The target is methylated-DNA--protein-cysteine methyltransferase from Marinitoga: MEIFVITTEAGSIKGFVKNNKIIEIKFYNDYLEEYYDNHTALFYKTIKKYFKGYDVLDELPYEKYFKTVFEERVMKTLKNKVLFGHVVSYGELAVMAGYPRAARAVGTVMAHNNLPLIFPCHRVIKSDGRIGNFGPGQHWKEFLLKIEKYIV

The starting design is a 75-residue minibinder: MTEAEEQIERKTARLERNTRIALERMPSMSPEEQKETIIEMGIALDKFVLEIPELRKKAPEERRDRATGRGPRRR

A model of the two together, with the target as the first chain:
């Protein structure tokens, strides 16, 4: 299993790669030393481009196993329908996924997402327009939405 | 709108956005970065030119399948 580390003004991310696919991404509030190797260079470079404002994350191969049909539908709907620079509410995502009264359960799926960026949980916000919580901290969610030009 | 049509819109918007960002950033890049960016833009364009015709073939098939509840006709 190979890793890469990217450091931004919001903190650092560590990606975990196995068999040429990302299997996990972790956010850190510390400013870690950047790192990649021959196996992770493409993932590192592509995500560095994302932090420059490019819509490139769909290029990254990933491996994800879903525990339930509900999780799978929510996560795939998020990835395929909530595009770079756009947001939805938890309730809207629930409706789009076919579970119109499951906004709270959608929030739980978002909180346990082990592949943020790839499955863009930062694009899911509260119905009143507030950006809401994010596991690593609200500053990360705000930073990602700025990268995508949803907020200034 | 069909899934293929949605993908065409998405890919078109992505190419346009990424090209605009690259051009805006070009003056501040090193010569090495500029060369790499130009190569990457060309690769992205090549992928686009190959993918869009295939998606355009799928859109009529998806509309016909939805209207009849059947797969594509054989011929």
């Amino acid at each position: 299993m190979e890793i890469f580390v990217i450091t931004t003004e919001a903190g650092s991310i560590k990606g975990f790669v196995k068999n040429n696919k990302i299997i996990e991404i972790k956010f850190y509030n510390d400013y870690l030393e950047e790192y990649y190797d021959n196996h992770t260079a493409l993932f590192y470079k592509t995500i560095k481009k994302y932090f420059k404002g490019y819509d490139v994350l769909d290029e990254l191969p990933y491996e994800k196993y879903f525990k339930t049909v509900f999780e799978e539908r929510v996560m795939k709907t998020l990835k395929n329908k909530v595009l770079f620079g756009h947001v939805v509410s938890y309730g809207e995502l629930a409706v789009m996924a076919g579970y119109p009264r499951a906004a709270r359960a959608v929030g739980t799926v978002m909180a346990h997402n082990n592949l943020p960026l790839i499955f863009p949980c930062h694009r899911v916000i509260k119905s009143d327009g507030r950006i809401g919580n994010f596991g690593p901290g609200q500053h990360w969610k705000e930073f990602l939405l700025k990268i995508e030009k949803y907020i200034v | 709108m069909t899934e293929a049509e949605e993908q065409i819109e998405r890919k078109t918007a992505r190419l346009e956005r990424n090209t605009r960002i690259a051009l805006e950033r070009m003056p501040s890049m090193s010569p090495e970065e500029q060369k790499e960016t130009i190569i990457e833009m060309g690769i992205a364009l090549d992928k686009f030119v190959l993918e869009i015709p295939e998606l355009r073939k799928k859109a009529p098939e998806e509309r016909r399948d939805r209207a009849t509840g059947r797969g594509p006709r054989r011929r």

The site on the target combines helices and loops. One loop presents Gly53, Tyr54 and Asp55, flanked by the positive Lys49 and Lys52 and the negative Asp58. A second stretch runs from Lys79, Asn80 and Lys81 to the hydrophobic Leu83 and Phe84. The binder lays its first helix across both, while Glu33 and Glu40 on its second helix pair with target Lys52 and Lys49, respectively. Every structure and every change in binding here is a prediction, not a measurement. Each variant is built on and compared with the working design, the best one so far.

Q: What happens with Asn18Thr, in the binder's first helix?

A: The mutation is computed to be strongly unfavorable. Asn18 rests against target Tyr54 and Asp55 and hydrogen bonds to the Asp55 backbone. With threonine, the binder cannot be placed reliably. Threonine is also polar, but it is shorter and branches near the backbone, so it may be unable to make that bond.

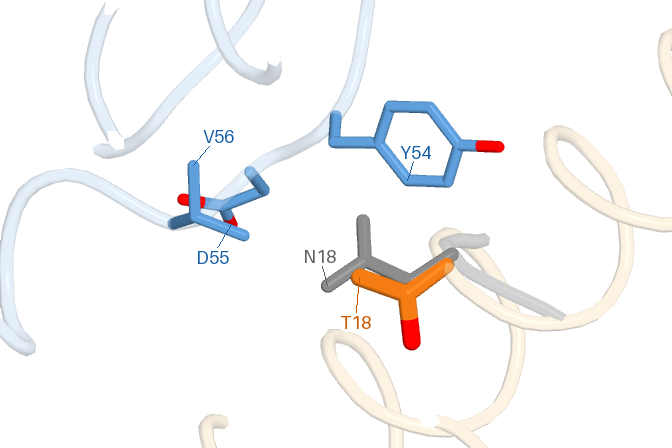
Asn18Thr is overlaid on the working design's pose near target Tyr54, Asp55 and Val56, with the old side chain gray, the new one orange and target residues blue. In every panel, a dashed line is a polar contact in that particular model; the text goes by what most predictions agree on, which may be fewer bonds.

Q: How do Arg10His, Arg14Met, Asn18Gly and Ile21Met fare together?

A: They are computed to be strongly unfavorable, and the binding mode becomes uncertain. Beforehand, Arg10 bonds to the backbone of target Asn80 and touches Leu83, Arg14 forms salt bridges with Asp55 and Asp58, and Ile21 covers Gly53 and Tyr54. With Asn18 also replaced, much of the helix's contact face changes at once, so no single mutation can be blamed.

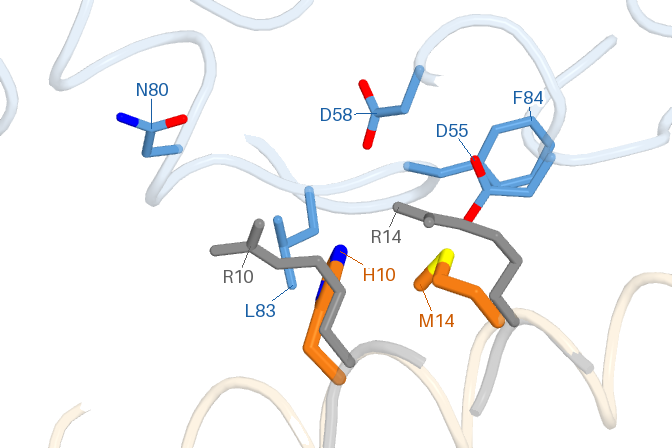
Arg10His and Arg14Met are overlaid on the working design's pose beside target Asp55, Asp58, Asn80 and Leu83.

Q: What about Arg10Ser with Ala22Glu?

A: This pair is computed to be unfavorable. No dependable complex emerges, but serine is probably too short to reach target Asn80 and Leu83 as Arg10 does. Glutamate, meanwhile, puts a long charged side chain where a methyl group meets target Tyr54. Either could contribute.

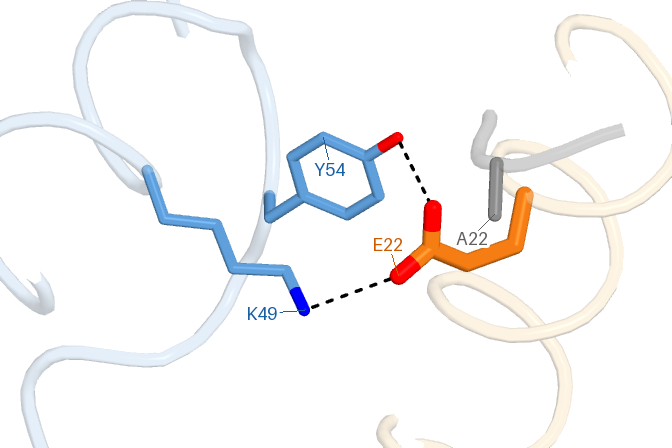
Ala22Glu is shown with target Lys49 and Tyr54.

Q: Suppose Arg10Gln comes with Asn18Ile?

A: The result is computed to be very unfavorable, with no trustworthy placement of the binder. Glutamine can still hydrogen bond near target Asn80 but lacks arginine's charge and reach. Isoleucine's side chain has nothing polar to offer the backbone of target Asp55, a plausible cost given the threonine result.

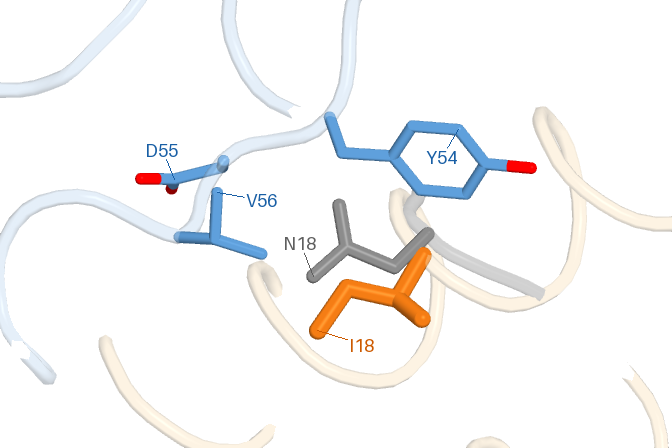
Asn18Ile is superimposed on the working design's pose near target Tyr54, Asp55 and Val56.

Q: What follows from changing both helices, with Ala22Ile and Glu33Lys?

A: The variant is computed to be unfavorable, and its position on the target is unresolved. Glu33Lys puts a positive charge in place of the salt-bridge partner of target Lys52, while Ala22Ile adds branched bulk beside Tyr54. Repulsion and crowding are both possible. The starting sequence remains the working design.

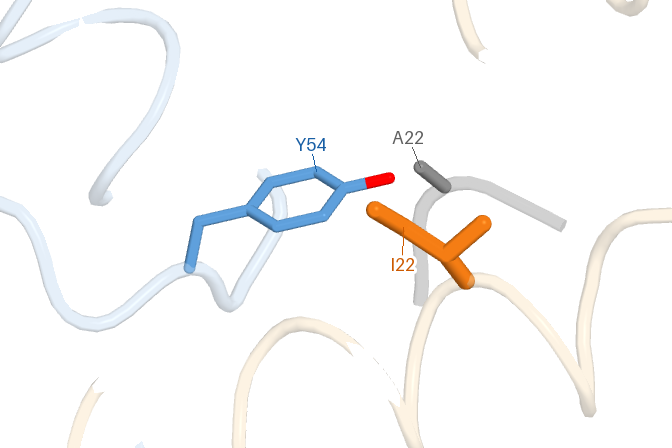
Ala22Ile appears beside target Tyr54.

Q: What if two charged residues become alanine, through Arg14Ala and Asp46Ala?

A: This is computed to be favorable, and both mutations are carried forward. Position 14 gives up its salt bridges to target Asp55 and Asp58 but still touches Asp55. Position 46, in the second helix, has no lasting target contact either way.

Elsewhere, binder Arg10 settles against target Asn80, and binder Arg25 trades a close approach to the charge of Lys52 for a hydrogen bond to its backbone. Some packing on target Gly53 and Tyr54 is lost. A smaller residue at 14 may let the helix seat differently, though the two mutations are not separated.

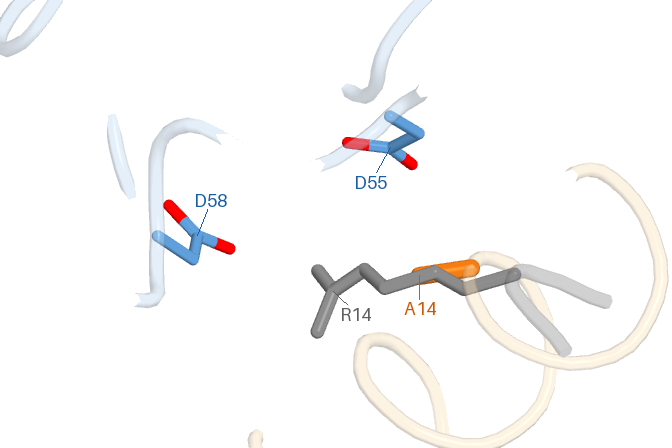
Arg14Ala is shown with target Asp55 and Asp58.

Q: What does swapping isomers do, in Ile21Leu?

A: Leucine is computed to be favorable and joins the working design. Ile21 at this stage touches only target Tyr54, whereas Leu21 lies against Gly53 as well. Leucine branches farther from the backbone, which probably helps it cover the surface that a glycine leaves open. As a lone mutation, it earns the credit.

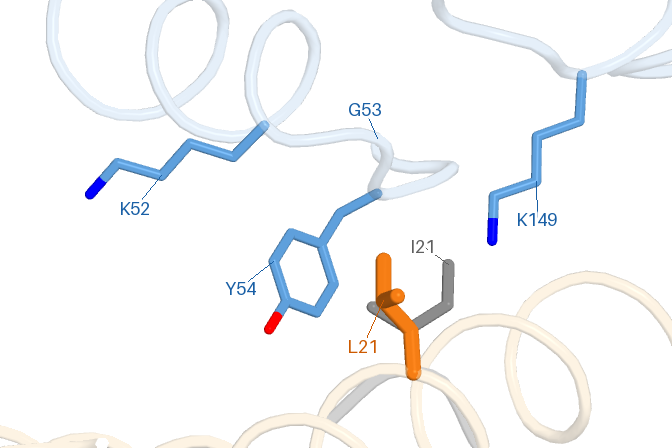
Ile21Leu is drawn among target Lys52, Gly53, Tyr54 and Lys149.

Q: How does Arg10Tyr do alongside the reversal Leu21Ile?

A: Together they are computed to be strongly unfavorable. Arg10 by now forms a salt bridge with target Asp58, besides its contacts with Asn80 and Leu83. Tyrosine keeps Leu83 and hydrogen bonds to Asp55, but loses Asp58 and Asn80. Binder Ile21 lets go of Gly53, and binder Ala14 of Asp55. The reversal undoes a predicted gain, and the missing charge at 10 probably adds to the cost.

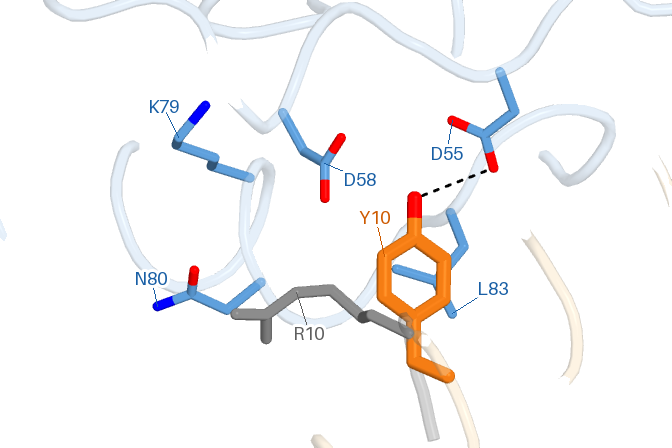
Arg10Tyr is shown with target Asp55, Asp58, Asn80 and Leu83.

Q: And if Arg10Tyr is paired with Asn18Val?

A: That too is computed to be strongly unfavorable, this time without a reliable bound arrangement. Tyrosine cannot form the salt bridge to target Asp58, and valine cannot replace asparagine's bond to the Asp55 backbone, so two polar anchors may be lost together.

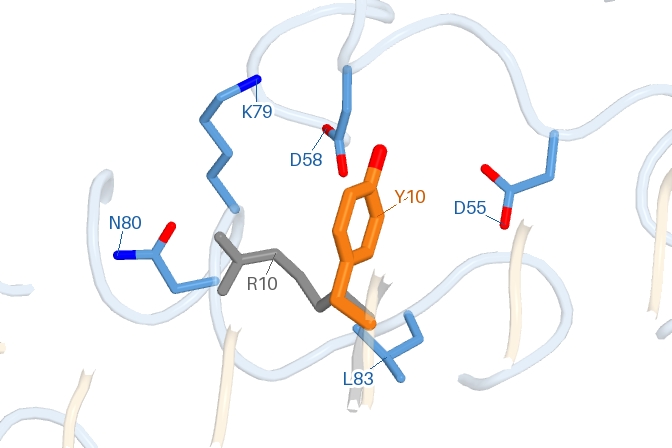
Arg10Tyr is overlaid on the working design's pose near target Asp55, Asp58, Asn80 and Leu83.

Q: What comes of shorter side chains with the same charges, Glu6Asp and Arg10Lys?

A: The pair is computed to be favorable, and both are kept. Asp6 retains the salt bridge to target Lys81 and now also lies against it. Lys10 preserves the Asp58 salt bridge and the Leu83 contact, packs against Asp58, and bonds to the backbone of Lys79 instead of Asn80. It also comes near the positive charge of Lys79. A closer fit may outweigh that repulsion.

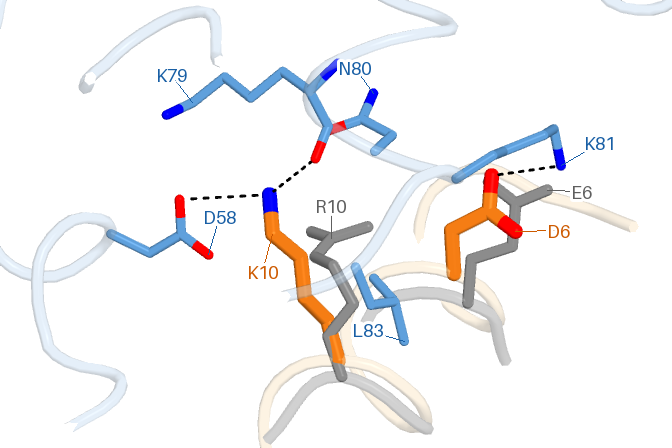
Arg10Lys and Glu6Asp appear with target Asp58, Lys79, Asn80, Lys81 and Leu83.

Q: What is the effect of returning to glutamate with Asp6Glu, plus Leu50Val?

A: It is computed to be about neutral, so the working design stands. Glu6 both touches and pairs with target Lys81, as Asp6 does, and position 50 makes no steady target contact. Binder Lys10 no longer sits near the charge of Lys79, while binder Arg17 loses a bond to the Phe84 backbone. Either acid seems acceptable at 6, which hints that Lys10 matters more in the preceding gain.

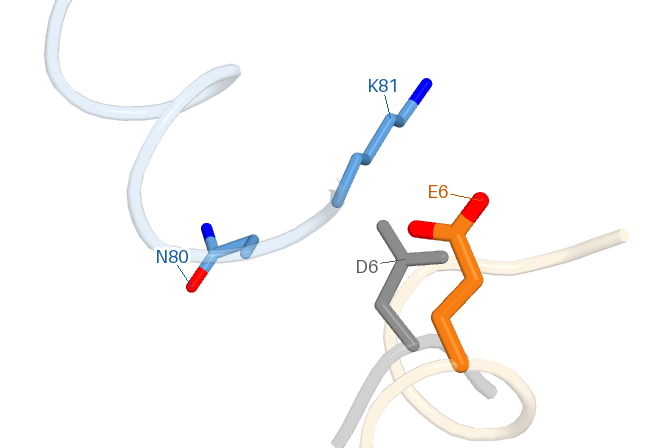
Asp6Glu is shown beside target Asn80 and Lys81.

Q: Where do Ala4Ser, Glu9Arg, Ala22Asp and Val49Ile lead?

A: The set is computed to be favorable, and all four enter the working design. Glu9 only grazes target Leu83, whereas Arg9 lies along it and hydrogen bonds to the Asn80 backbone. Ala22 hardly reaches target Tyr54, whereas Asp22 packs against it and forms a hydrogen bond. Binder Lys10 gains a bond to Asn80, and binder Arg17 loses one to the Phe84 backbone. Positions 4 and 49 have no lasting target contact, so 9 and 22 are the likelier contributors, although neither is tested alone.

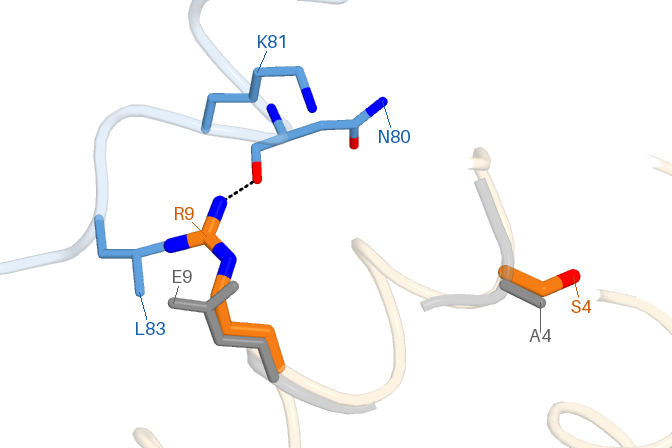
Glu9Arg and Ala4Ser are drawn with target Asn80, Lys81 and Leu83.

Q: How does the interface respond to Arg9Ser and Lys10Phe?

A: This variant is computed to be strongly unfavorable. Ser9 loses arginine's hold on target Asn80 and Leu83. Phe10 lies against Asn80, Lys81 and Leu83, but makes none of lysine's hydrogen bonds or its Asp58 salt bridge. The binder shifts, and its Asp6 stops packing against Asn80 and Lys81. Nonpolar contact seems a poor substitute for these polar links.

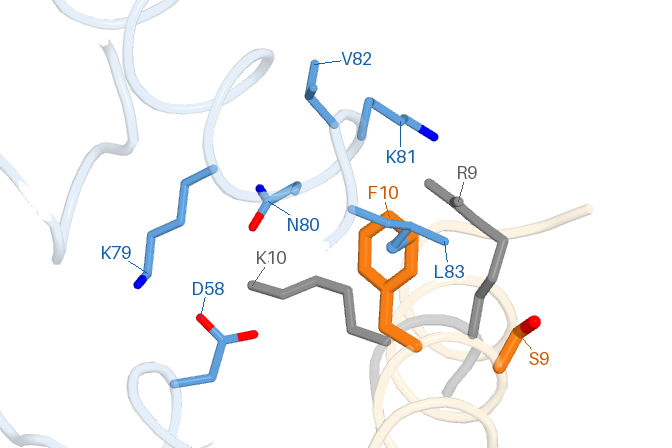
Lys10Phe and Arg9Ser are shown near target Asp58, Lys79, Asn80, Lys81 and Leu83.

Q: What about Asn18Leu with Glu40Lys?

A: The combination is computed to be very unfavorable and leaves the binder's placement in doubt. Leucine resembles asparagine in shape but lacks the amide that suits the backbone of target Asp55. Lys40 replaces the partner of target Lys49 with a like charge. Both changes could hurt.

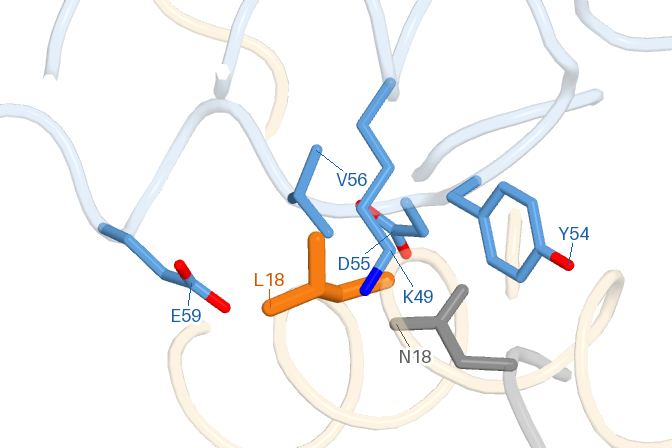
Asn18Leu is superimposed on the working design's pose beside target Lys49, Tyr54, Asp55 and Val56.

Q: What if two acids become neutral, through Asp6Thr and Glu40Gln?

A: Removing these charges is computed to be unfavorable. Thr6 still touches target Asn80 but loses Lys81, and Gln40 no longer holds Lys49. Binder Arg9 also loses its contacts with Asn80 and Leu83. The two salt bridges may help steady the binder, though their shares cannot be separated.

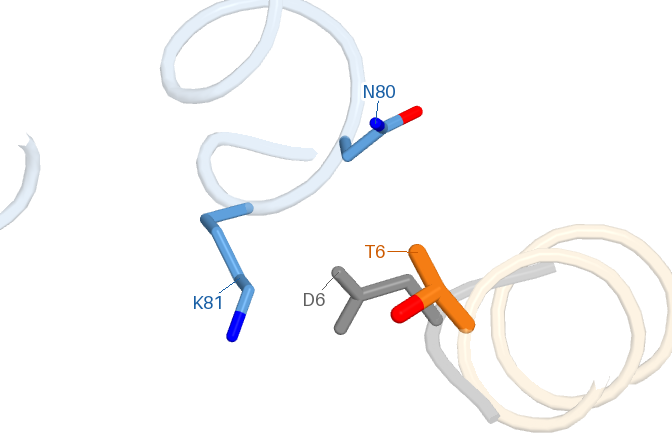
Asp6Thr appears with target Asn80 and Lys81.

Q: How do Arg17Met and Asn18Asp turn out?

A: They are computed to be strongly unfavorable, with no well-defined complex. Methionine replaces an arginine that rests on target Phe84. Aspartate has nearly asparagine's shape, but its side chain cannot ordinarily donate a hydrogen bond, and it brings negative charge toward target Asp55. That fits a need for the amide at 18, without clearing Met17.

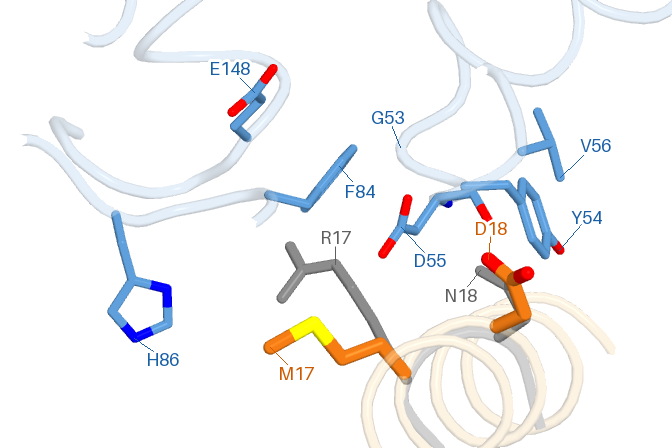
Arg17Met and Asn18Asp are overlaid on the working design's pose near target Tyr54, Asp55, Phe84 and Glu148.

Q: Suppose Asn18Asp comes instead with Arg9Phe, Arg17Lys and Glu40Arg?

A: Again the outcome is computed to be strongly unfavorable, and the binder has no reliable position. Keeping a positive charge at 17 does not rescue this combination. Besides the change at 18, Phe9 cannot make arginine's bond to target Asn80, and Arg40 would be expected to repel target Lys49.

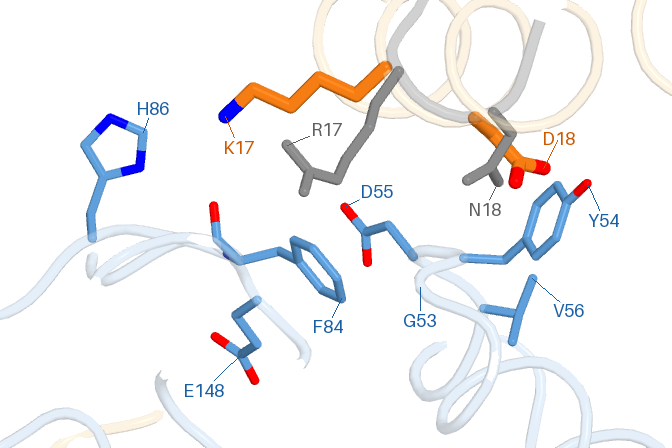
Asn18Asp and Arg17Lys are superimposed on the working design's pose beside target Tyr54, Asp55, Phe84 and Glu148.

Q: What results from Asp6Glu, Ala14Arg, Leu21Gln and Met26Leu?

A: The four are computed to be strongly unfavorable. Glu6 keeps the salt bridge to target Lys81 but loses its packing, Gln21 adds bonds to the backbone of target Lys52 and Gly53, and position 26 has no steady target contact. Arg14 pairs with target Asp58.

The binder shifts, however. Its Lys10 loses Asp58 while gaining a bond to the Asn80 backbone, its Arg9 loses Asn80 and Leu83, and its Arg17 picks up Asp55. Arg14 may compete with Lys10 for the same acid, though no mutation is isolated. New bonds have to be weighed against those they displace.

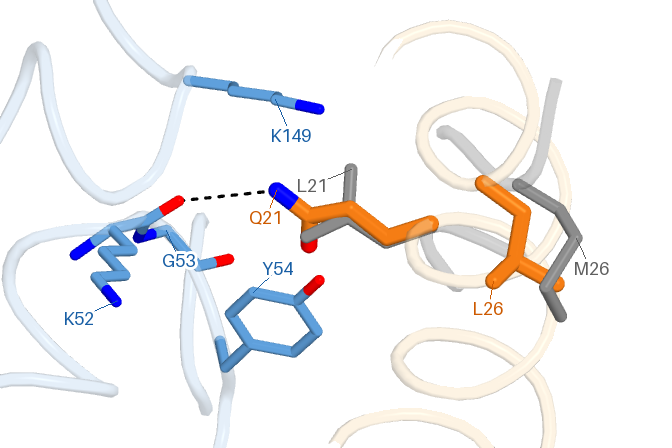
Leu21Gln and Met26Leu are shown with target Lys52, Gly53, Tyr54 and Lys149.

The best design overall carries Ala4Ser, Glu6Asp, Glu9Arg, Arg10Lys, Arg14Ala, Ile21Leu, Ala22Asp, Asp46Ala and Val49Ile. It is computed to be far more favorable than the start, and its interface is predicted with confidence.

Its sequence is: MTESEDQIRKKTAALERNTRLDLERMPSMSPEEQKETIIEMGIALAKFILEIPELRKKAPEERRDRATGRGPRRR

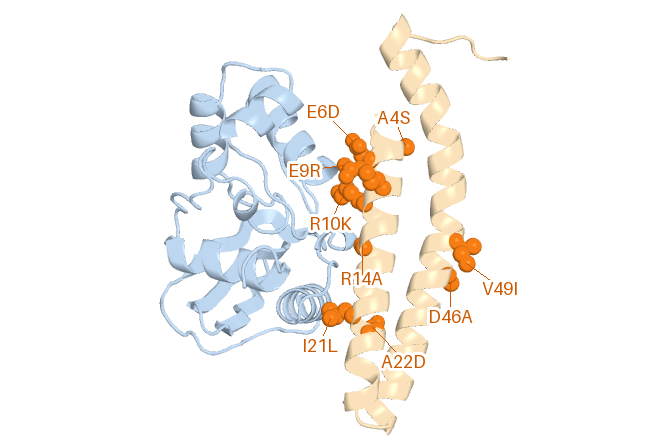
The whole final complex is shown with the target pale blue, the binder pale orange and the side chains that differ from the start as orange spheres.

Against this target, the predictions favor a helix that bonds to exposed backbone while covering Tyr54, Leu83 and Phe84. The clearest preference is for asparagine at binder position 18, bonded to the backbone of target Asp55. Every variant replacing it is computed to be strongly unfavorable, although only threonine is tested alone. Nearby, leucine is favored at 21, over target Gly53 and Tyr54. Aspartate at 22 beside Tyr54 and a small alanine at 14 beside Asp55 also suit the site, on the evidence of combined mutations.

Toward the start of the helix, the predictions favor a flexible positive side chain at 10, lysine in the best design, reaching target Asp58, Asn80 and the Lys79 backbone. Binder Arg9 and Gln7 also bond to Asn80, Arg17 covers Phe84, and Arg25 bonds to the Lys52 backbone. Acids at binder positions 6 and 40 meet target Lys81 and Lys49.

The predictions argue against losing the amide at 18 and, less directly, against aromatic residues at 10, against neutralizing the acids that face target lysines or making them positive, and against adding a salt bridge that displaces a neighbor's contacts.